The surface this binder covers is a largely hydrophobic stretch of a dirigent protein from a Peptococcaceae bacterium. It takes in a helix bearing leucines and phenylalanines, the last strand of the chain, and neighbouring strands and loops. The binder, a 71-residue miniprotein, meets it mainly with its first strand and second helix.

Target sequence: MALPDGSSSCLISALFDSFPIGRLTSIGVPNGFWTGGYGSFRDGVAFLTNAQLFDNSGTAVGAVQLVVNIPIAQITYVV

Starting binder: DDDSLFFFFRPKNFDEDKIKNIIVSVLGSVKEFIFDPDDNLYIFKIPSIEDEDDLLDKIKKLHKKLSKLNQ

The two are predicted to dock like this:
């Protein structure tokens, strides 16, 4: 079924909502991936806490961020 | 205690068998999967990964394989 308002889907929201807060979670983006604690998913944005960005080679980039907001449009996978 | 991890793709080119093979090759097994063609969404139920170093190792491998899929 097509998304009614341009957001991803109710299924994606339900999957995120099934995660316990603080669960170790990795989120893929086009140029790498974030790994951190799951915070929430609201309004098409996933929140991670104490998150570290890794580049496509798996090398840590920058410092650990206390909070990272990741728009659903940039997410390629979640684990 | 089967903590579920979920996984979804937004592939430019869908190849169910290739995607499934990548997931199994890195994570070892999947308990079930759902493909939602309306959202190009691919969902797997997999065993939880509780060790941070183990997770990072697996995600690094997974990311490399998925990046090649879009080439």
């Amino acid at each position: 079924m097509a998304l009614p308002d341009g957001s991803s889907s109710c299924l994606i929201s339900a999957l995120f909502d099934s995660f316990p807060i603080g669960r170790l979670t990795s989120i893929g983006v086009p140029n790498g991936f974030w790994t951190g604690g799951y915070g929430s998913f609201r309004d098409g944005v996933a929140f991670l806490t104490n998150a570290q960005l890794f580049d496509n080679s798996g090398t840590a980039v920058g410092a650990v961020q206390l909070v990272v907001n990741i728009p659903i449009a940039q997410i390629t996978y979640v684990v | 205690d089967d903590d579920s991890l979920f996984f979804f793709f937004r592939p430019k080119n869908f190849d169910e068998d290739k995607i499934k093979n990548i997931i199994v090759s890195v994570l070892g097994s999947v308990k079930e999967f759902i493909f939602d063609p309306d959202d190009n969404l691919y969902i797997f139920k997999i065993p939880s990964i509780e060790d941070e170093d183990d997770l990072l190792d697996k995600i690094k491998k997974l990311h490399k394989k998925l990046s090649k899929l879009n080439q």

Nothing here is measured in a lab: the structures are computed, and every outcome is a prediction about the modelled interface. Each design alters the working design, meaning the best binder so far, and is compared with it.

What does L55Y do in the binder's second helix? The modelled interaction gets stronger, and this becomes the working design. Leucine rests only against the target's Leu24. Tyrosine keeps that contact and adds hydrogen bonds to target Ser26 and the backbone of Val79. The gain probably comes from pairing a hydrophobic ring with a hydroxyl that can reach these polar groups.

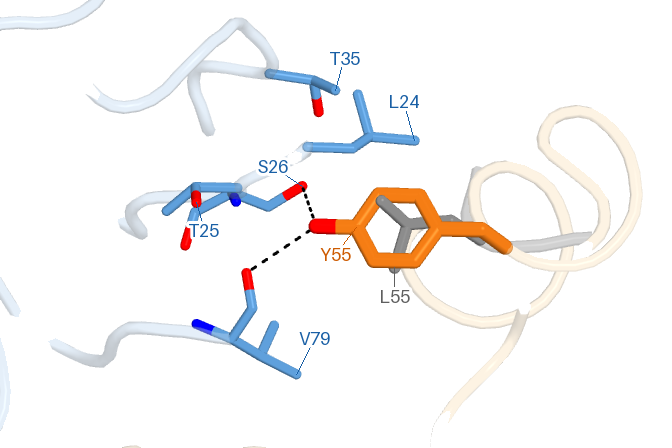
L55Y near target Leu24, Ser26 and Val79, with the old side chain gray, the new one orange and target residues blue. The close-ups each come from a single predicted structure, whose polar contacts are dashed; the text follows the consensus of the predictions, so the two can differ.

How do D39E, Y55S and L56A fare together? The design is predicted to bind far worse and is set aside. In a binder loop, Glu39 adds a contact with target Ile12. In the helix, however, Ser55 loses the tyrosine's hydrogen bonds, and Ala56 gives up the leucine's hold on target Phe33 and Phe54. The shortened helix side chains are the likely cause, though their shares cannot be separated.

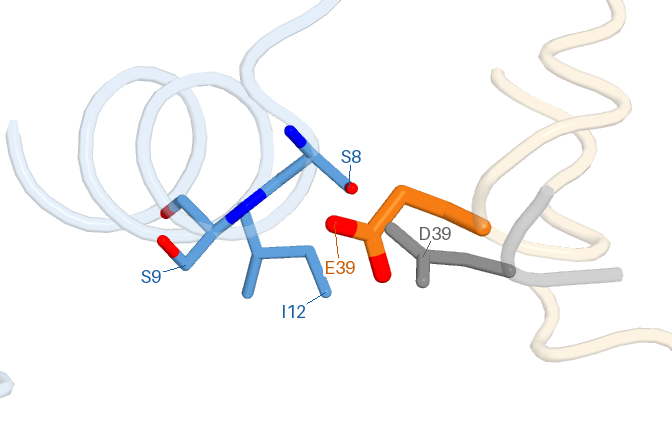
D39E beside target Ser8, Ser9 and Ile12.

What about L5N and F6Y in the first strand, along with Y55L? This combination underperforms badly in silico and is dropped. The binder's Asn5 and Tyr6 only graze the target, where their predecessors lay against its Arg23 and Leu15, respectively. Returning position 55 to leucine also removes the hydrogen bonds there, so the strand changes cannot be judged alone.

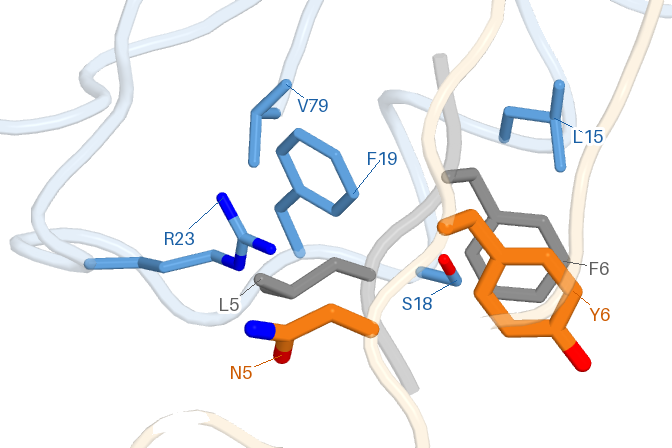
F6Y and L5N near target Leu15, Phe19, Arg23 and Val79.

What comes of combining D2P, F7L and L62F? They are predicted to strengthen binding, and all three enter the working design. At binder position 7, phenylalanine contacts target Tyr77, Val78 and Val79, whereas leucine reaches Leu15 and Phe19 while keeping the contact and backbone hydrogen bond with Val78. The binder's Phe6 takes over Tyr77 and Val79. Its new Phe62 also meets Tyr77, while Pro2 has no lasting contact. The strand may be better seated, but this design alone cannot apportion credit.

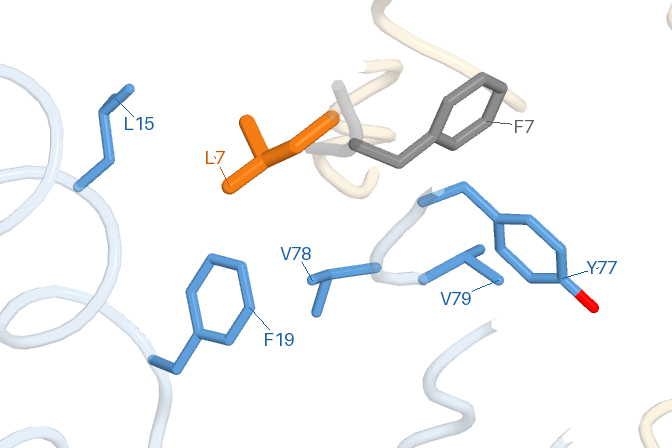
F7L among target Leu15, Phe19, Tyr77, Val78 and Val79.

How does the second helix respond to H63T? The change is expected to reduce affinity, so histidine stays. It hydrogen-bonds to the target's Asn56, Tyr77 and Gly32 backbone, and threonine retains only the bond to Tyr77. The shorter side chain apparently cannot span this polar site.

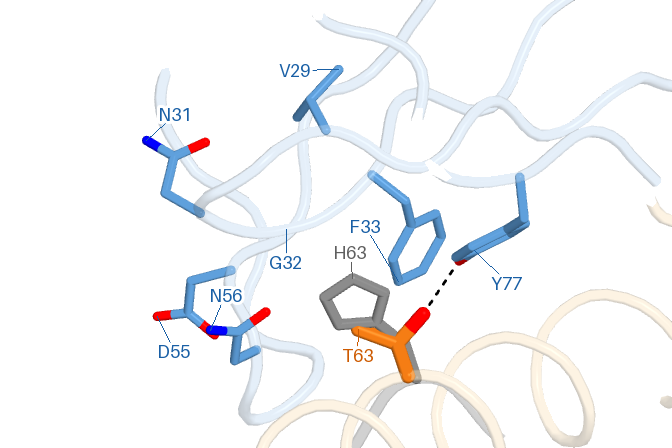
H63T near target Gly32, Phe33, Asn56 and Tyr77.

What happens with I43G in the binder's third strand? The modelled interaction gets weaker, and the change is not kept. Isoleucine leans on target Leu15, which glycine, lacking a side chain, cannot do. Glycine may also loosen the sheet, which would fit the binder's Leu5 and Leu7 losing touch with target Phe19.

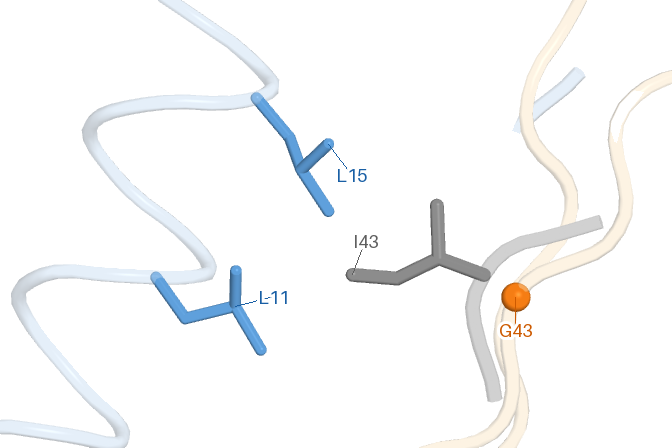
I43G opposite target Leu11 and Leu15.

What is the effect of F6N? The design is predicted to bind worse, and Phe6 remains. Its ring lies against the target's Tyr77 and Val79, while asparagine merely brushes the surface. The binder's Leu7 also loses target Leu15 and Phe19. A small polar group seems a poor match here and may unsettle the strand.

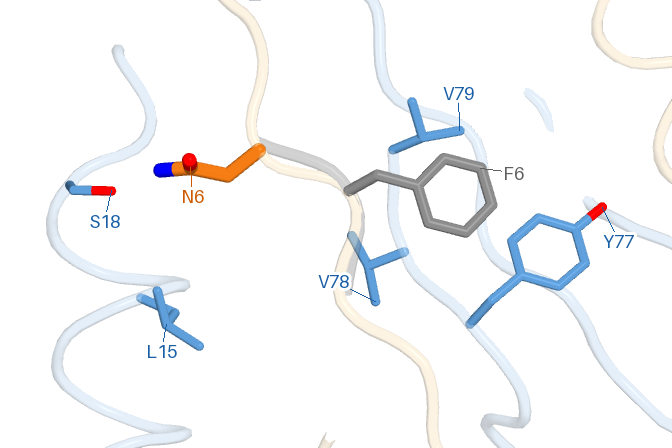
F6N near target Leu15, Tyr77, Val78 and Val79.

And F8L, further along the same strand? It outperforms the working design in silico and replaces it. Phenylalanine only skims target Thr76 and Tyr77, whereas leucine settles against Tyr77, and the binder's Leu7 now reaches target Phe16. The smaller, branched side chain probably fits the space better.

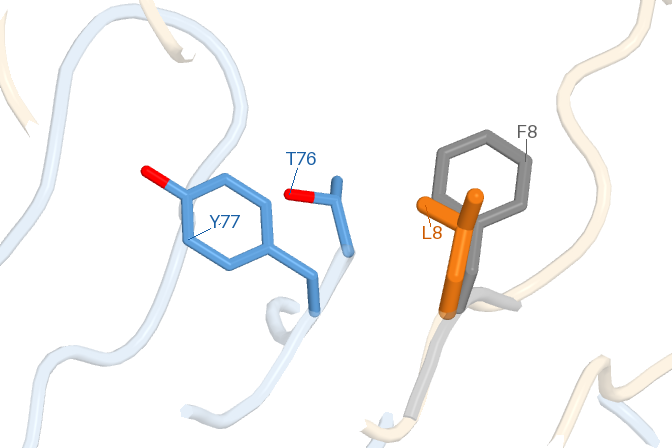
F8L beside target Thr76 and Tyr77.

What does Y55V do? It is predicted to weaken binding sharply and is discarded. Tyrosine contacts the target's Leu24 and Thr25 and hydrogen-bonds to Ser26 and Val79. Valine, short and nonpolar, makes no stable contact. Since this is the only change, it supports the view that the site rewards both reach and a hydroxyl.

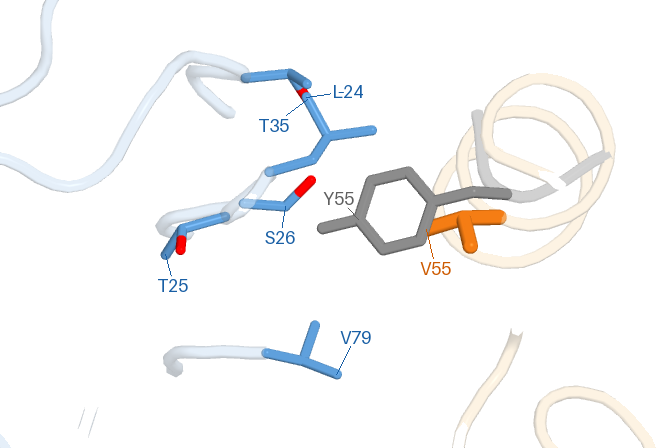
Y55V near target Leu24, Thr25, Ser26 and Val79.

How do F6Y, D39G and I46R work as a set? The modelled interaction gets much weaker, so none is kept. The binder shifts on the target. Its Tyr6 holds target Val79 but not Tyr77, and Gly39 loses the aspartate's hydrogen bond to target Ser9 and contact with Ile12. In the third strand, Arg46 bonds to the backbone of target Leu24 but brings a positive charge close to target Arg23. Repulsion and lost contacts could both contribute.

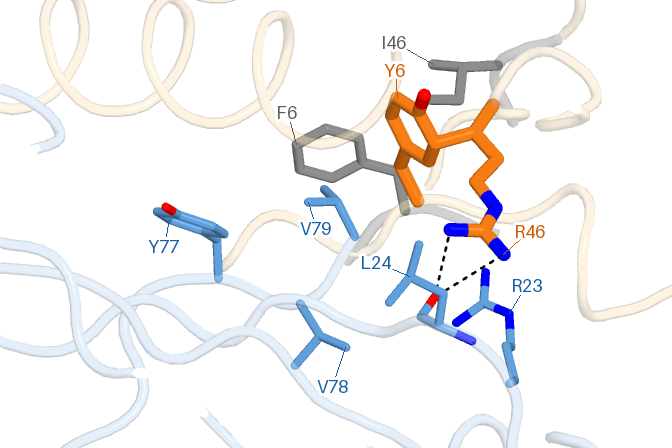
F6Y and I46R near target Arg23, Leu24, Tyr77 and Val79.

What follows from L7W? Affinity is expected to fall, and leucine stays. Tryptophan touches the same target residues, Leu15, Phe16, Phe19 and Val78, and preserves the backbone hydrogen bond. Elsewhere, the binder's Leu5 loses target Phe19 and its Tyr55 loses target Thr25, so the bulky ring may be nudging the binder out of place.

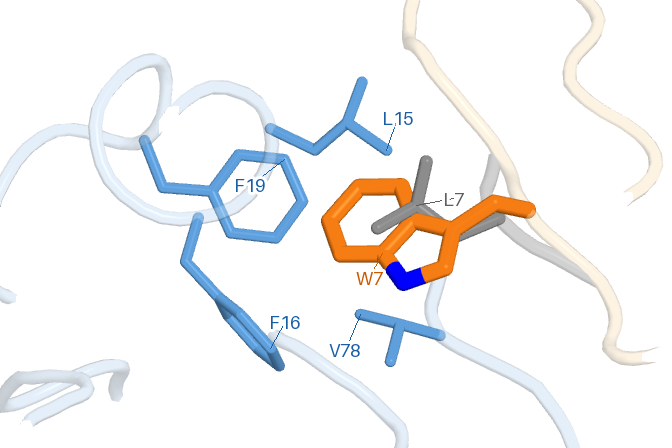
L7W among target Leu15, Phe16, Phe19 and Val78.

What about L7F, which restores the original residue? It underperforms in silico and is not adopted. Phenylalanine keeps the target's Leu15, Phe16 and Val78 but misses Phe19, and the binder's Tyr55 again loses target Thr25. Together with the tryptophan result, this suggests that leucine's shape suits the pocket better than a rigid ring.

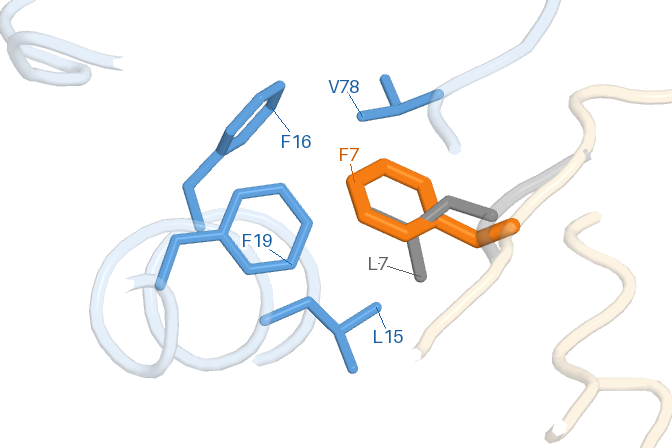
L7F among target Leu15, Phe16, Phe19 and Val78.

How do E52V, K60M and K64Q fare in the second helix? This design is predicted to bind worse and is set aside. The binder's Val52 still meets target Leu24, and position 64 stays marginal. Met60 loses the lysine's contacts with target Phe33 and Phe54 and its hydrogen bond to the Gly58 backbone. The binder's Leu56 also leaves both phenylalanines. Poorer coverage of this aromatic patch is a plausible cause, though no change is isolated.

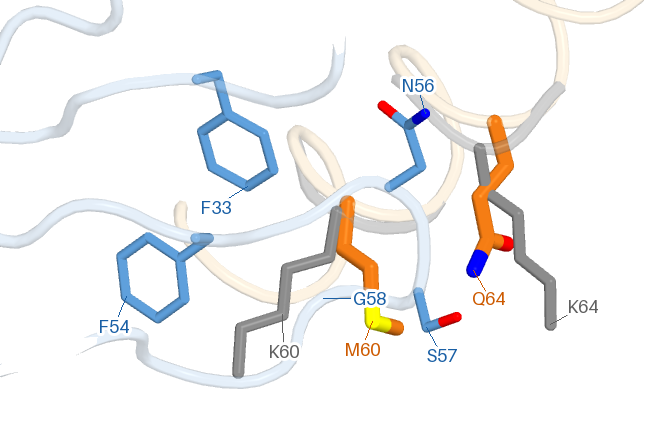
K60M and K64Q near target Phe33, Phe54, Asn56 and Gly58.

What is the result of I43V? It is predicted to weaken binding, so isoleucine is retained. Valine still touches target Leu15, and the local contacts do not explain the drop. It may fill the space less fully, and the binder's distant His63 also loses its bond to the backbone of target Gly32.

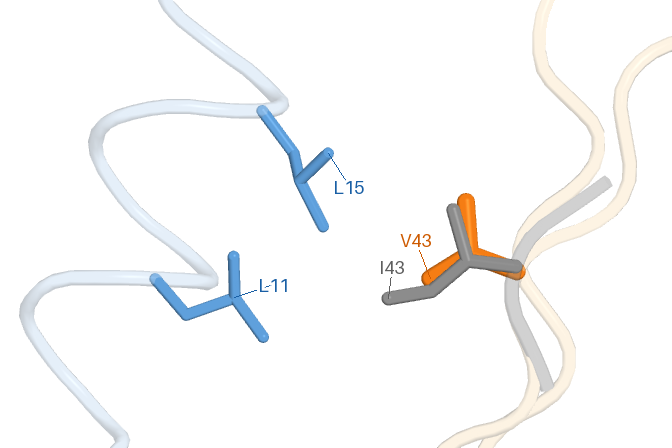
I43V opposite target Leu11 and Leu15.

What do F6M, D38L and K60H do together? Predicted binding is about the same, and the working design stands. The binder's Met6 keeps target Val79 but not Tyr77, and loop position 38 stays clear of the target. His60 loses the hydrogen bond to target Gly58 yet still covers Phe33 and Phe54. New bonds from the binder's Arg10 to the backbone of target Ile72 and Ala73 may offset the losses.

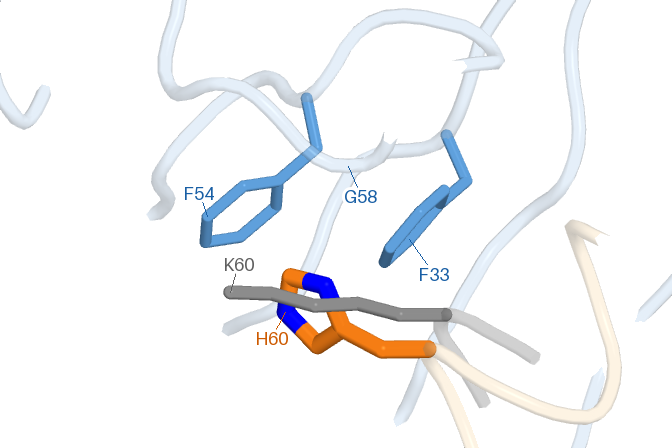
K60H near target Phe33, Phe54 and Gly58.

And D38R with I43V and L56E? The design underperforms in silico and is dropped. The binder's Arg38 gains a contact with target Ser8, but Val43 only grazes target Leu15, and Glu56 abandons the leucine's contacts with target Phe33, Thr35 and Phe54. A carboxylate is probably ill suited to that aromatic patch, although I43V is unfavorable by itself and may account for the decline.

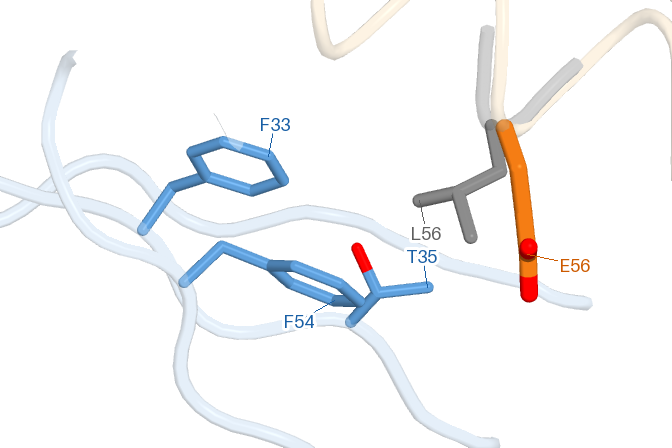
L56E near target Phe33, Thr35 and Phe54.

What happens with F6W? The change is expected to reduce affinity greatly and is not kept. Tryptophan contacts the target's Leu15 instead of Tyr77 and Val79. The binder's Leu7 loses target Leu15 and Phe16, and its Leu8 now forms a backbone hydrogen bond with target Val78. This suggests that the large ring pushes the strand into a different alignment.

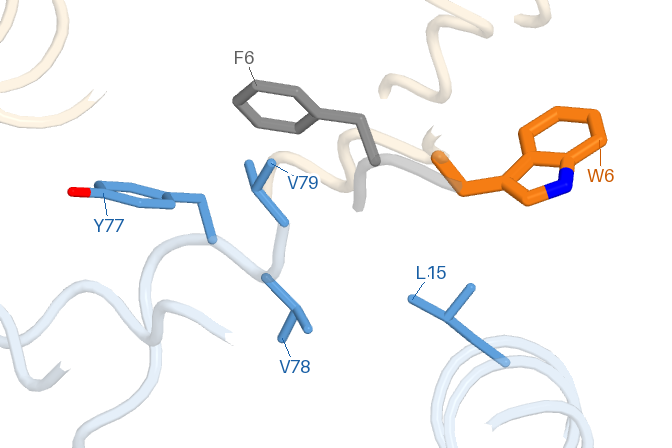
F6W near target Leu15, Tyr77, Val78 and Val79.

The best design overall is the one formed by adding F8L, and it carries D2P, F7L, F8L, L55Y and L62F. It is predicted to bind far better than the starting binder, and its interface is modelled with confidence.

Final binder: DPDSLFLLFRPKNFDEDKIKNIIVSVLGSVKEFIFDPDDNLYIFKIPSIEDEDDYLDKIKKFHKKLSKLNQ

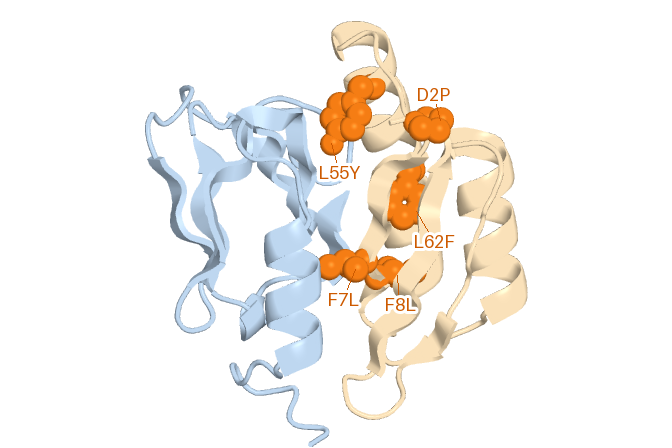
The final complex, with the target pale blue, the binder pale orange and the side chains that differ from the start as orange spheres.

What, then, does this target want from a binder? The predictions favor a strand that pairs with the target's last strand, with backbone hydrogen bonds from binder Leu7 to target Val78 and from binder Phe9 to target Thr76. They favor hydrophobic side chains of the right size along it: phenylalanine at 6 against target Tyr77 and Val79, leucine at 7 among Leu15, Phe16 and Phe19, and leucine at 8 against Tyr77. Methionine at 6 appears tolerable, at least alongside other changes. Isoleucine at 43 is preferred against target Leu15.

On the binder's helix, the predictions favor tyrosine at 55 and histidine at 63, which combine surface contact with hydrogen bonds. With less certainty, they favor leucine at 56 and lysine or histidine at 60 over target Phe33 and Phe54, and phenylalanine at 62 beside Tyr77.

They argue against tryptophan or asparagine at binder position 6, aromatic rings at 7, and shorter side chains at 43, 55 or 63. Designs that put a negative charge at 56 or a positive one near target Arg23 also fare worse in silico, though neither change is tested alone.